Variants of an antibody Fv against endoribonuclease YoeB

The target is endoribonuclease YoeB from Bacilli: MSVWKVRAHRVIRKEHIPLLEKAGLKKDFDEIVEALKENPFANIRRQEKLSPKSRGLYSMRINNKHRVVYSINKKDKEVTIFAAWSHYEKNMPKS

The starting Fv, with VH and VL each numbered sequentially: VH: QVQLVQSGAEVKKPGASVKVSCKASGYTFTDYDIDWMRQAPGQGLEWMGWIQTELGASTYADKFQGRVTFTLDTSISTAYMELSRLRSDDTAVYYCARPESVTDVNVFDYWGQGTLVTVSS VL: DVVMTQSPLSLPVTLGQPASISCRSSQSLLDSFGRNLLHWYLQKPGQSPQLLIYLASNRASGVPDRFSGSGSGTDFTLKISRVEAEDVGVYYCMQDLGSPTTFGQGTKLEIK

Computed backbone of the complex, before any changes:
Amino acid sequence: MSVWKVRAHRVIRKEHIPLLEKAGLKKDFDEIVEALKENPFANIRRQEKLSPKSRGLYSMRINNKHRVVYSINKKDKEVTIFAAWSHYEKNMPKS
Amino acid sequence: QVQLVQSGAEVKKPGASVKVSCKASGYTFTDYDIDWMRQAPGQGLEWMGWIQTELGASTYADKFQGRVTFTLDTSISTAYMELSRLRSDDTAVYYCARPESVTDVNVFDYWGQGTLVTVSS
Amino acid sequence: DVVMTQSPLSLPVTLGQPASISCRSSQSLLDSFGRNLLHWYLQKPGQSPQLLIYLASNRASGVPDRFSGSGSGTDFTLKISRVEAEDVGVYYCMQDLGSPTTFGQGTKLEIK
């Protein structure tokens, strides 16, 4: 069984988790984290590769409004979560 | 070697805006955030917020919300801080800093040289 | 906001003698993984801050072993076993638990 290391940007700990808790969405976030540990390529929660695709960023939906945005490092078997609250899609840098 | 080089000192009048640049070298720019701090003359350090270089997303300290904007130009590995509606108490040295990692621990091991912004009528 | 309180604010020290700086937080800085999210910086005269100690007790690269950090939860201490002339400057503690990030007021170390 493949086990992936899931790391999170400090914004997740400092800002997004408190917001998710207030919104009653922490359980959904935790389920995504567990799924990423098991298989970051799982086609669940409307997983998609974000544009521009050259950036190598993916998302899974928490709900209709909020997504978990992450990258996958296949060599090191690592996932890095960069966001778990809305707003990120309009500000993503080009590759 | 990692280096953060900031733009030069600025003198502004109350009500104006200032834009400070922070050019990074010696590492992959989008692998690390940029945080902004300031230090008024004879005072301590104050955190202003960060910009997440991977996403271009910013977090601002509440005190500066609505007056500060962080932006990037990744083609030249440069971060910008713009502070608007300047007041005399915005006179400070402004610093950019790189956290050691994009993970959840916020350790600033590299700082820019600082940019003095003086706001006077 | 997490308030960081340093004491003393001014610390005159004789060369070769020890120095100790206290930092207290308004709430525990211990996270669920057992880490103390507290860091120390030195700002030498005319320079940018430089990292000394991270996660309460770990020396940053290139920091002499006469510097040590200790403490947990709300009470933290930076110690210099023997003060040298290049140690002059302002020492800041910084909390990394929450947003906004906050610093102590600074402790100015001077040679008397």

All structures and binding effects here come from computation, not measurement.

Problem. VH Leu55 rests against target Phe82, Tyr88 and Met92, sharing a backbone hydrogen bond with the last. VL Ser99 hydrogen-bonds to target Glu15. Would VH L55V with VL S99E help or hurt the interaction?

Solution. It is predicted to hurt, so the starting design remains the template. No reliable pose emerges, but valine may fall short of the hydrophobic patch, and glutamate may repel target Glu15.

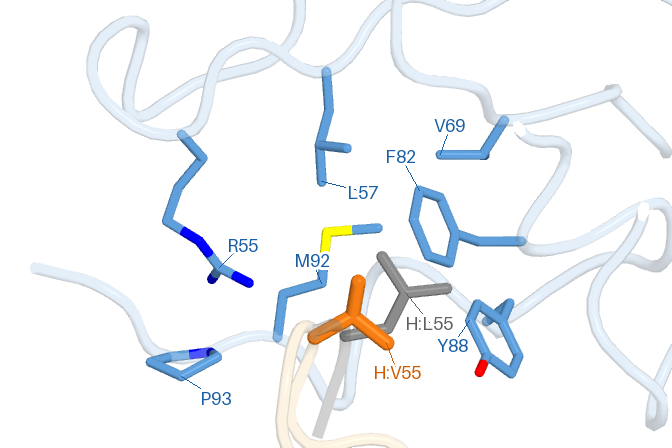
VH L55V near target Phe82, Tyr88 and Met92, with the old side chain gray, the new one orange and target residues blue. These views use one predicted model apiece and draw its polar contacts as dashes; the text follows the consensus of the predictions, so the two can differ.

Problem. VH Glu54 forms a salt bridge with target Arg55 and touches Phe82, while VL Thr101 hydrogen-bonds to target Lys14. After VH E54L and VL T101D, does binding go down?

Solution. No, predicted binding rises sharply, and this mutant becomes the template. VH Leu54 gives up target Arg55 but keeps Phe82, and VL Asp101 makes a salt bridge with target Lys14. A nonpolar neighbor for the ring, an acid for the lysine, or both could explain the gain.

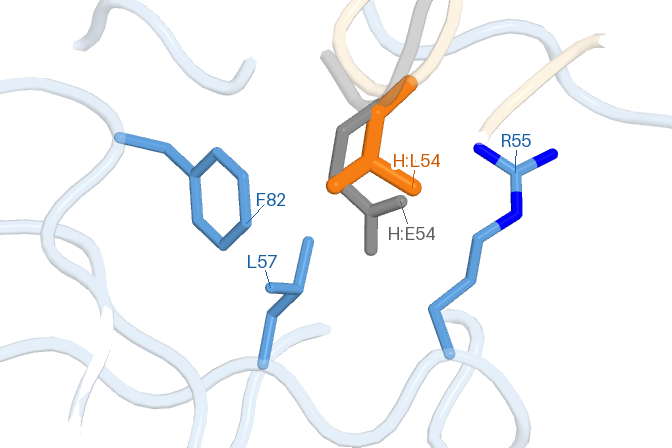
VH E54L beside target Arg55, Leu57 and Phe82.

Problem. VH Gly56 only grazes target Asn91, Met92 and Pro93. What would you anticipate from VH G56A?

Solution. Essentially no predicted change, and the template stays. The alanine meets target Pro93, a contact probably too peripheral to matter.

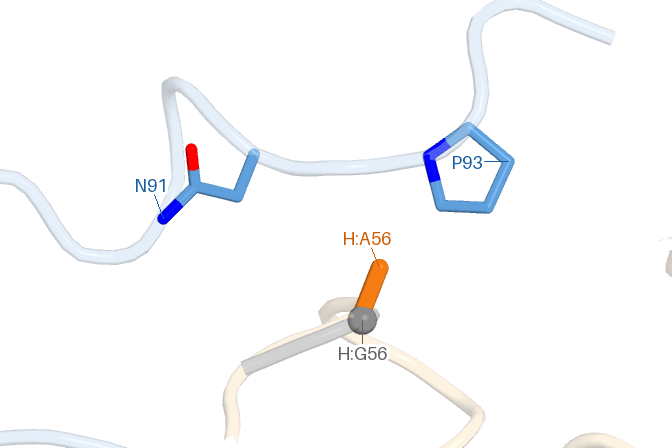
VH G56A near target Asn91 and Pro93.

Problem. VH Leu55 covers target Phe82, Tyr88 and Met92, VH Ala57 touches the same tyrosine, and VL Ser99 bonds to target Glu15. With VH L55S, VH A57K and VL S99A, does the Fv hold on as well as before?

Solution. No, its predicted hold is far weaker, and the template is kept. Without a trustworthy pose, we can only suspect the loss of hydrophobic packing and of a hydrogen-bonding hydroxyl.

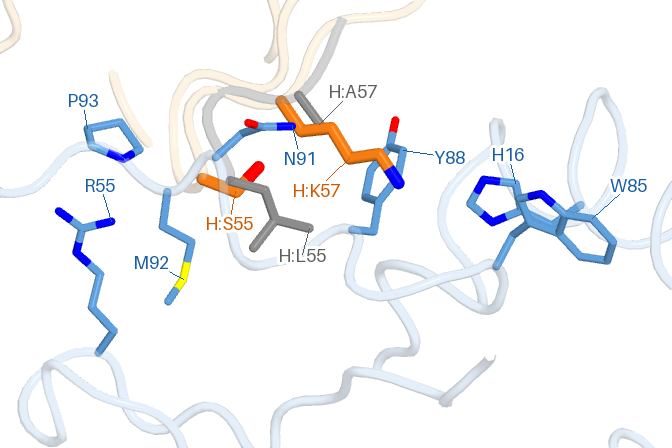
VH L55S and A57K, laid onto the template's pose, near target Tyr88, Asn91 and Met92.

Problem. VH Asp35 pairs with target Arg10, while VH Asp104 only brushes target Arg10 and Arg13. Do VH D35S and D104F make the association less stable?

Solution. No, modelled stability is about the same, so neither is retained. VH Ser35 loses the salt bridge, but VH Phe104 lies against target Arg7 through Arg10 and Thr80. The new packing may offset the lost charge pair.

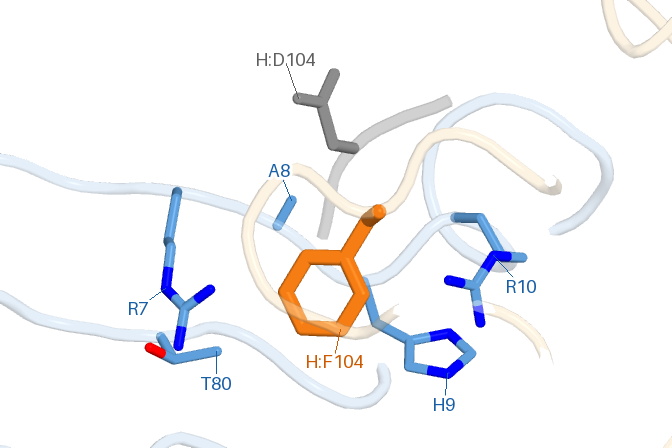
VH D104F beside target Arg7, His9, Arg10 and Thr80.

Problem. VH Gln52 hydrogen-bonds to target His9 and the Phe82 backbone. VH Thr59 and VL Ser99 both contact target Glu15. Would VH Q52I, VH T59Y and VL S99Q help or hurt?

Solution. They hurt predicted binding, and the template stands. VH Ile52 touches target His9 but makes neither hydrogen bond, a plausible cost. VH Tyr59 shifts to target Val11, while VL Gln99 keeps the bond to target Glu15.

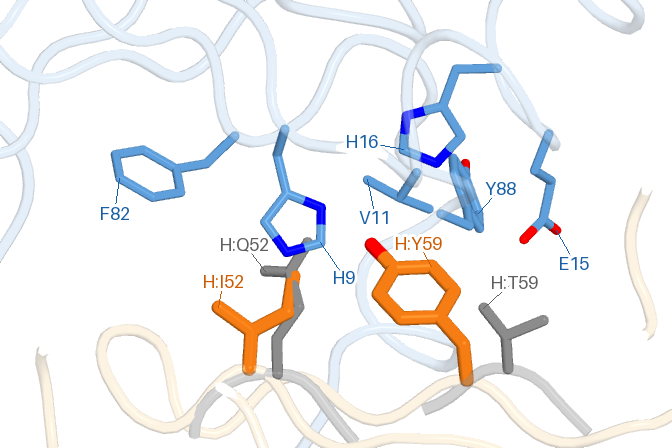
VH Q52I and T59Y near target His9, Val11, Glu15 and Phe82.

Problem. VH Val102 shares a backbone hydrogen bond with target Arg10. Does binding drop after VH V102N?

Solution. No, predicted binding stays level, and the template is unchanged. VH Asn102 merely skims target Arg7, but VH Asp104 gains a salt bridge with target Arg13, perhaps compensating.

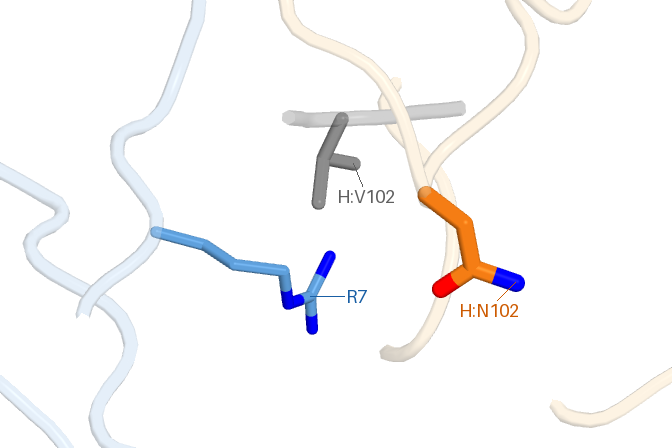
VH V102N near target Arg7, with the old binder laid onto the new pose.

Problem. VH Gln52 bonds to target His9 and Phe82, VH Ala57 touches target Tyr88, and VL Gly98 grazes target Lys14. Would VH Q52L, VH A57D and VL G98W count as affinity maturation?

Solution. No, they erode predicted affinity and are dropped. VH Leu52 loses both hydrogen bonds, VH Asp57 leaves the tyrosine, and VL Trp98 finds no steady partner. The larger side chains apparently fail to replace what is lost.

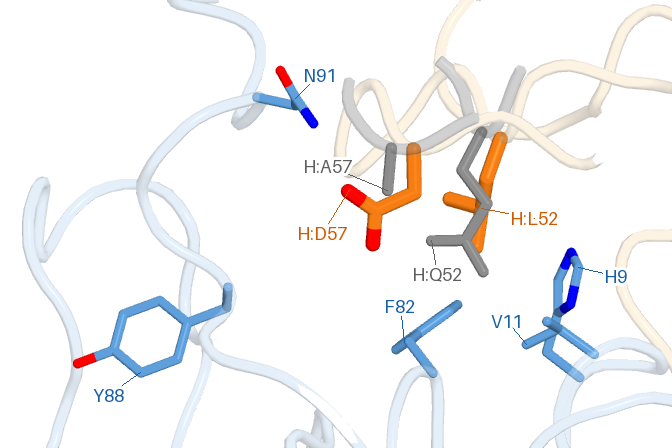
VH Q52L and A57D near target His9, Phe82, Tyr88 and Asn91.

Problem. VH Leu54 touches target Phe82, VH Thr103 hydrogen-bonds to target Arg7, and VH Asp104 hardly reaches target Arg10 and Arg13. Would VH L54I, T103I and D104Q help or hurt?

Solution. They help in the prediction, giving a new template. VH Ile54 spans target Leu57 and Phe82, with a backbone bond to Arg55. VH Ile103 leans on target Arg7, and the VH Gln104 backbone bonds to target Arg13. Fuller hydrophobic coverage may contribute, though no mutation can be credited alone.

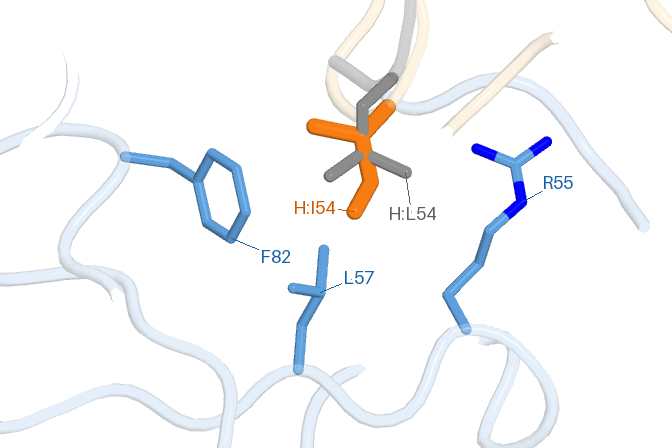
VH L54I beside target Arg55, Leu57 and Phe82.

Problem. VH Asp35 pairs with target Arg10, VH Ile103 touches target Arg7, and VL Leu37 brushes target Arg13. What would you expect from VH D35Y, VH I103V and VL L37T?

Solution. A large predicted decline, so the template stays. VH Val103 and VL Thr37 keep similar contacts, but VH Tyr35 loses the salt bridge. VH Trp50 also parts from target Arg10 and Lys14, and VL Asp96 loses its bridge to that lysine. Since the VH Ser35 mutant holds level, tyrosine's bulk may matter beyond the missing charge.

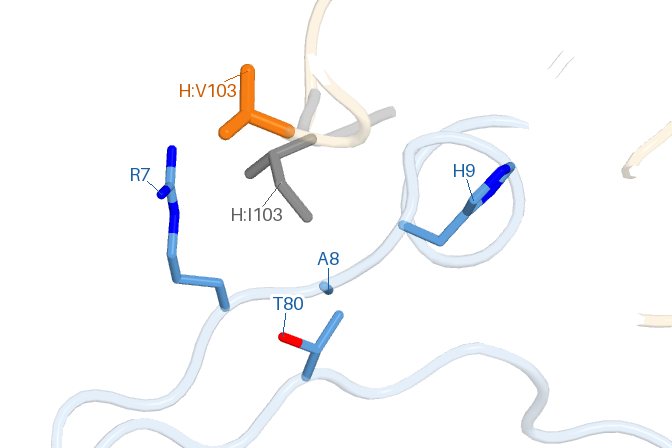
VH I103V near target Arg7, Ala8, His9 and Thr80.

Problem. VH Gln52 contacts target His9 and Phe82, VH Ile54 contacts target Arg55, Leu57 and Phe82, and VH Val102 contacts target His9 and Arg10. Does a mutant with VH Q52R, I54V and V102A hold on as well?

Solution. No, it is predicted to hold far less well and is set aside. VH Arg52 preserves its contacts, but VH Val54 keeps only target Phe82, and VH Ala102 loses the backbone bond to target Arg10. Thinner packing and extra positive charge near a basic surface are possible causes.

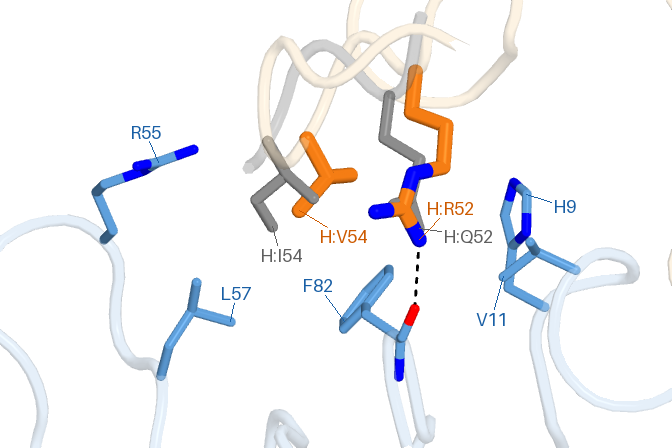
VH I54V and Q52R near target His9, Arg55, Leu57 and Phe82.

Problem. VH Val102 lies against target His9 and bonds to Arg10, while the VH Gln104 backbone bonds to target Arg13. After VH V102G and Q104D, does binding fall?

Solution. No, computed binding is level, and the template remains. VH Gly102 scarcely reaches either partner, while VH Asp104 adds a salt bridge with target Arg13. The two effects may cancel.

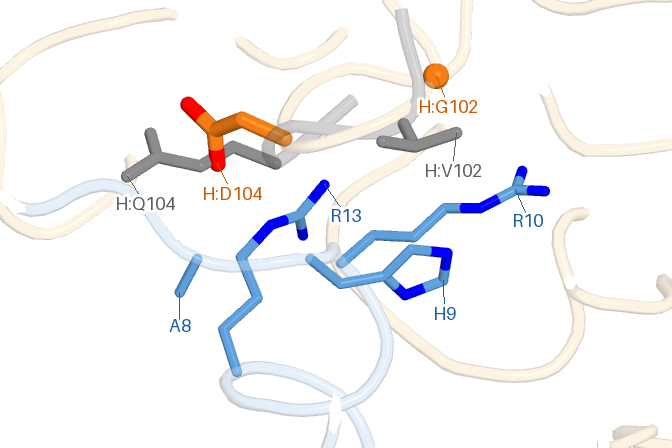
VH Q104D and V102G near target His9, Arg10 and Arg13.

Problem. VH Asp33 hydrogen-bonds to target His9 and pairs with Arg10. VH Ile54 covers target Leu57 and Phe82. Do VH D33T and I54N destabilize the association?

Solution. Yes, the modelled association is far less stable, and neither is kept. VH Thr33 retains the hydrogen bond but cannot form the salt bridge, and VH Asn54 touches only target Phe82. Either loss could be costly.

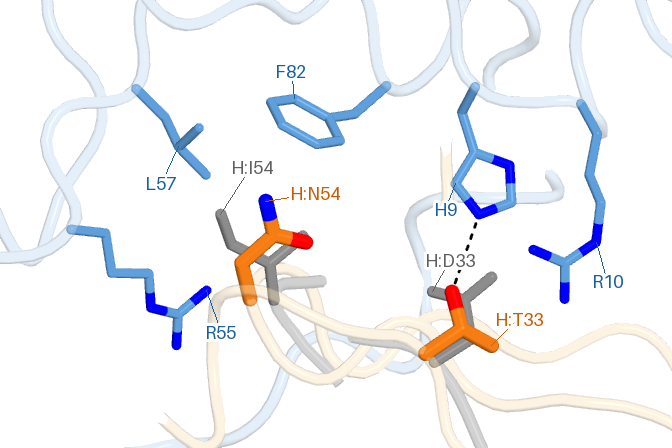
VH I54N and D33T near target His9, Arg10, Leu57 and Phe82.

Problem. VH Ile54 sits on target Leu57 and Phe82, and VH Asn106 both presses against and hydrogen-bonds to target Arg10. Would VH I54R with N106S mature affinity?

Solution. No, predicted affinity stays flat, leaving the template in place. VH Arg54 still covers both hydrophobic residues, presumably with its long aliphatic stem, and bonds to the target Arg55 backbone. VH Ser106 keeps the hydrogen bond to target Arg10.

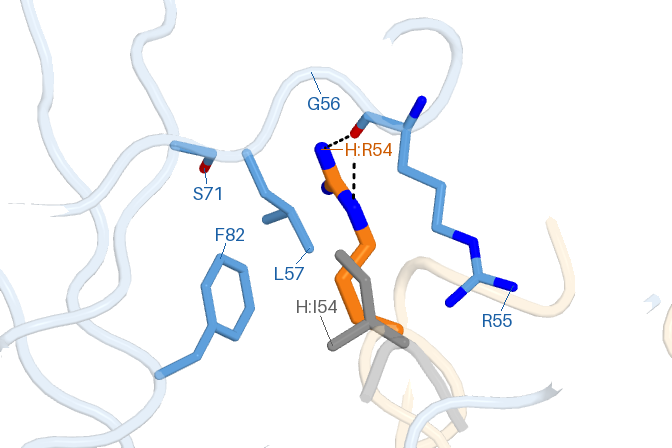
VH I54R beside target Arg55, Leu57 and Phe82.

Problem. VH Trp50 lies across target His9, Arg10, Val11 and Lys14, and the VH Gln104 backbone bonds to target Arg13. Would VH W50V and Q104I help or hurt?

Solution. They are predicted to hurt and are not carried forward. VH Ile104 keeps the backbone bond, but VH Val50 only grazes target Arg10, and VL Asp96 loses its salt bridge with target Arg13. Removing the broad indole ring is the likelier cause.

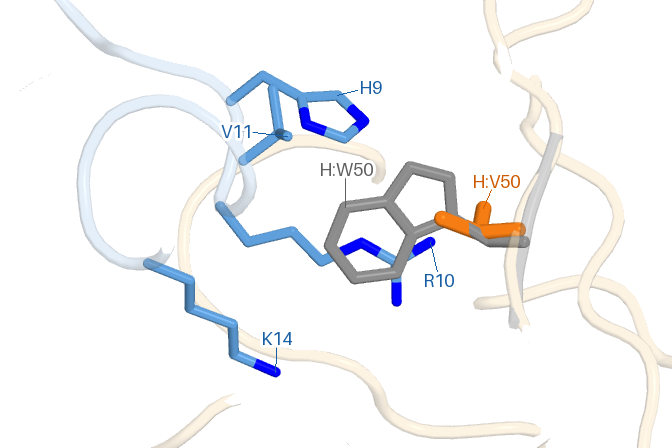
VH W50V near target His9, Arg10, Val11 and Lys14.

Problem. VH Asn106 touches and hydrogen-bonds to target Arg10. After VH N106S alone, does binding go down?

Solution. No, predicted binding goes up, and this mutant becomes the template. Serine keeps the hydrogen bond, perhaps with less crowding, and VL Ser99 gains packing against target Glu15, though the contacts explain little. By comparison, VH I54R seems to cancel this benefit in the earlier pair.

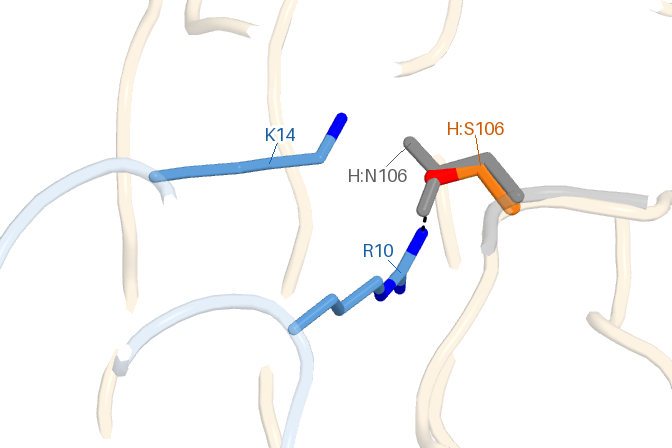
VH N106S near target Arg10 and Lys14.

Problem. VH Gln52 touches target His9 and bonds to the Phe82 backbone. VH Gln104 touches target Arg7 and bonds to Arg13. What would you anticipate from VH Q52H and Q104D?

Solution. A predicted decline, so the template holds. VH His52 touches both partners but loses the hydrogen bond, while VH Asp104 trades target Arg7 for a salt bridge with Arg13. Since an earlier mutant tolerates VH Q104D, suspicion falls mainly on the new histidine.

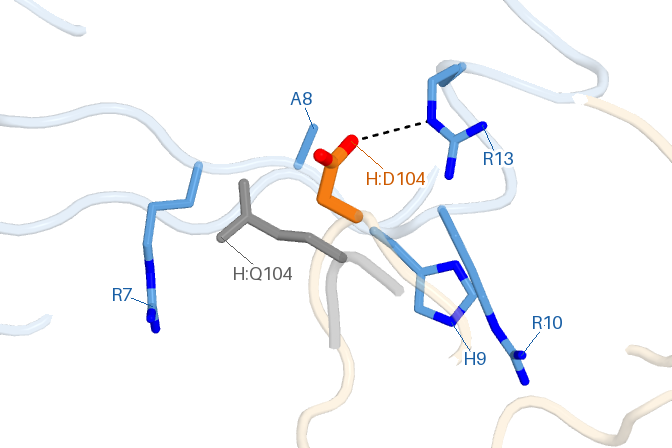
VH Q104D near target Arg7, Arg10 and Arg13.

The best design of the series carries VH E54I, T103I, D104Q and N106S with VL T101D, and is predicted to bind far better than the start: VH: QVQLVQSGAEVKKPGASVKVSCKASGYTFTDYDIDWMRQAPGQGLEWMGWIQTILGASTYADKFQGRVTFTLDTSISTAYMELSRLRSDDTAVYYCARPESVIQVSVFDYWGQGTLVTVSS VL: DVVMTQSPLSLPVTLGQPASISCRSSQSLLDSFGRNLLHWYLQKPGQSPQLLIYLASNRASGVPDRFSGSGSGTDFTLKISRVEAEDVGVYYCMQDLGSPDTFGQGTKLEIK

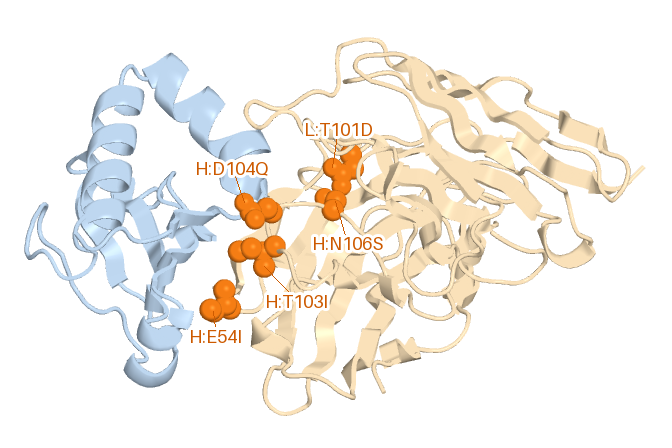
The final complex, with the target pale blue, the binder pale orange and side chains that differ from the start as orange spheres.

What, then, does YoeB want from a binder? The predictions favor acids facing its basic helix: VH Asp33 and Asp35 at target Arg10, VL Asp96 at target Arg13 and Lys14, and VL Asp101 at that same lysine. They also favor the broad ring of VH Trp50 over this helix, and small hydroxyl side chains at VH 106 and VL 99 for target Arg10 and Glu15.

For the hydrophobic surface around target Leu57, Phe82 and Tyr88, they favor sizeable aliphatic residues: VH Ile54, Leu55 and Ile103. Glutamine at VH 52 supplies a neutral hydrogen bond to the target backbone, and every mutant replacing it fares worse. VH 56, 102 and 104 appear more forgiving.

The predictions disfavor shorter side chains at VH 50, 54 and 55, bulk at VH 35, loss of the acid at VH 33, and an acid facing target Glu15. Each of these warnings is an inference from mutants carrying several mutations at once.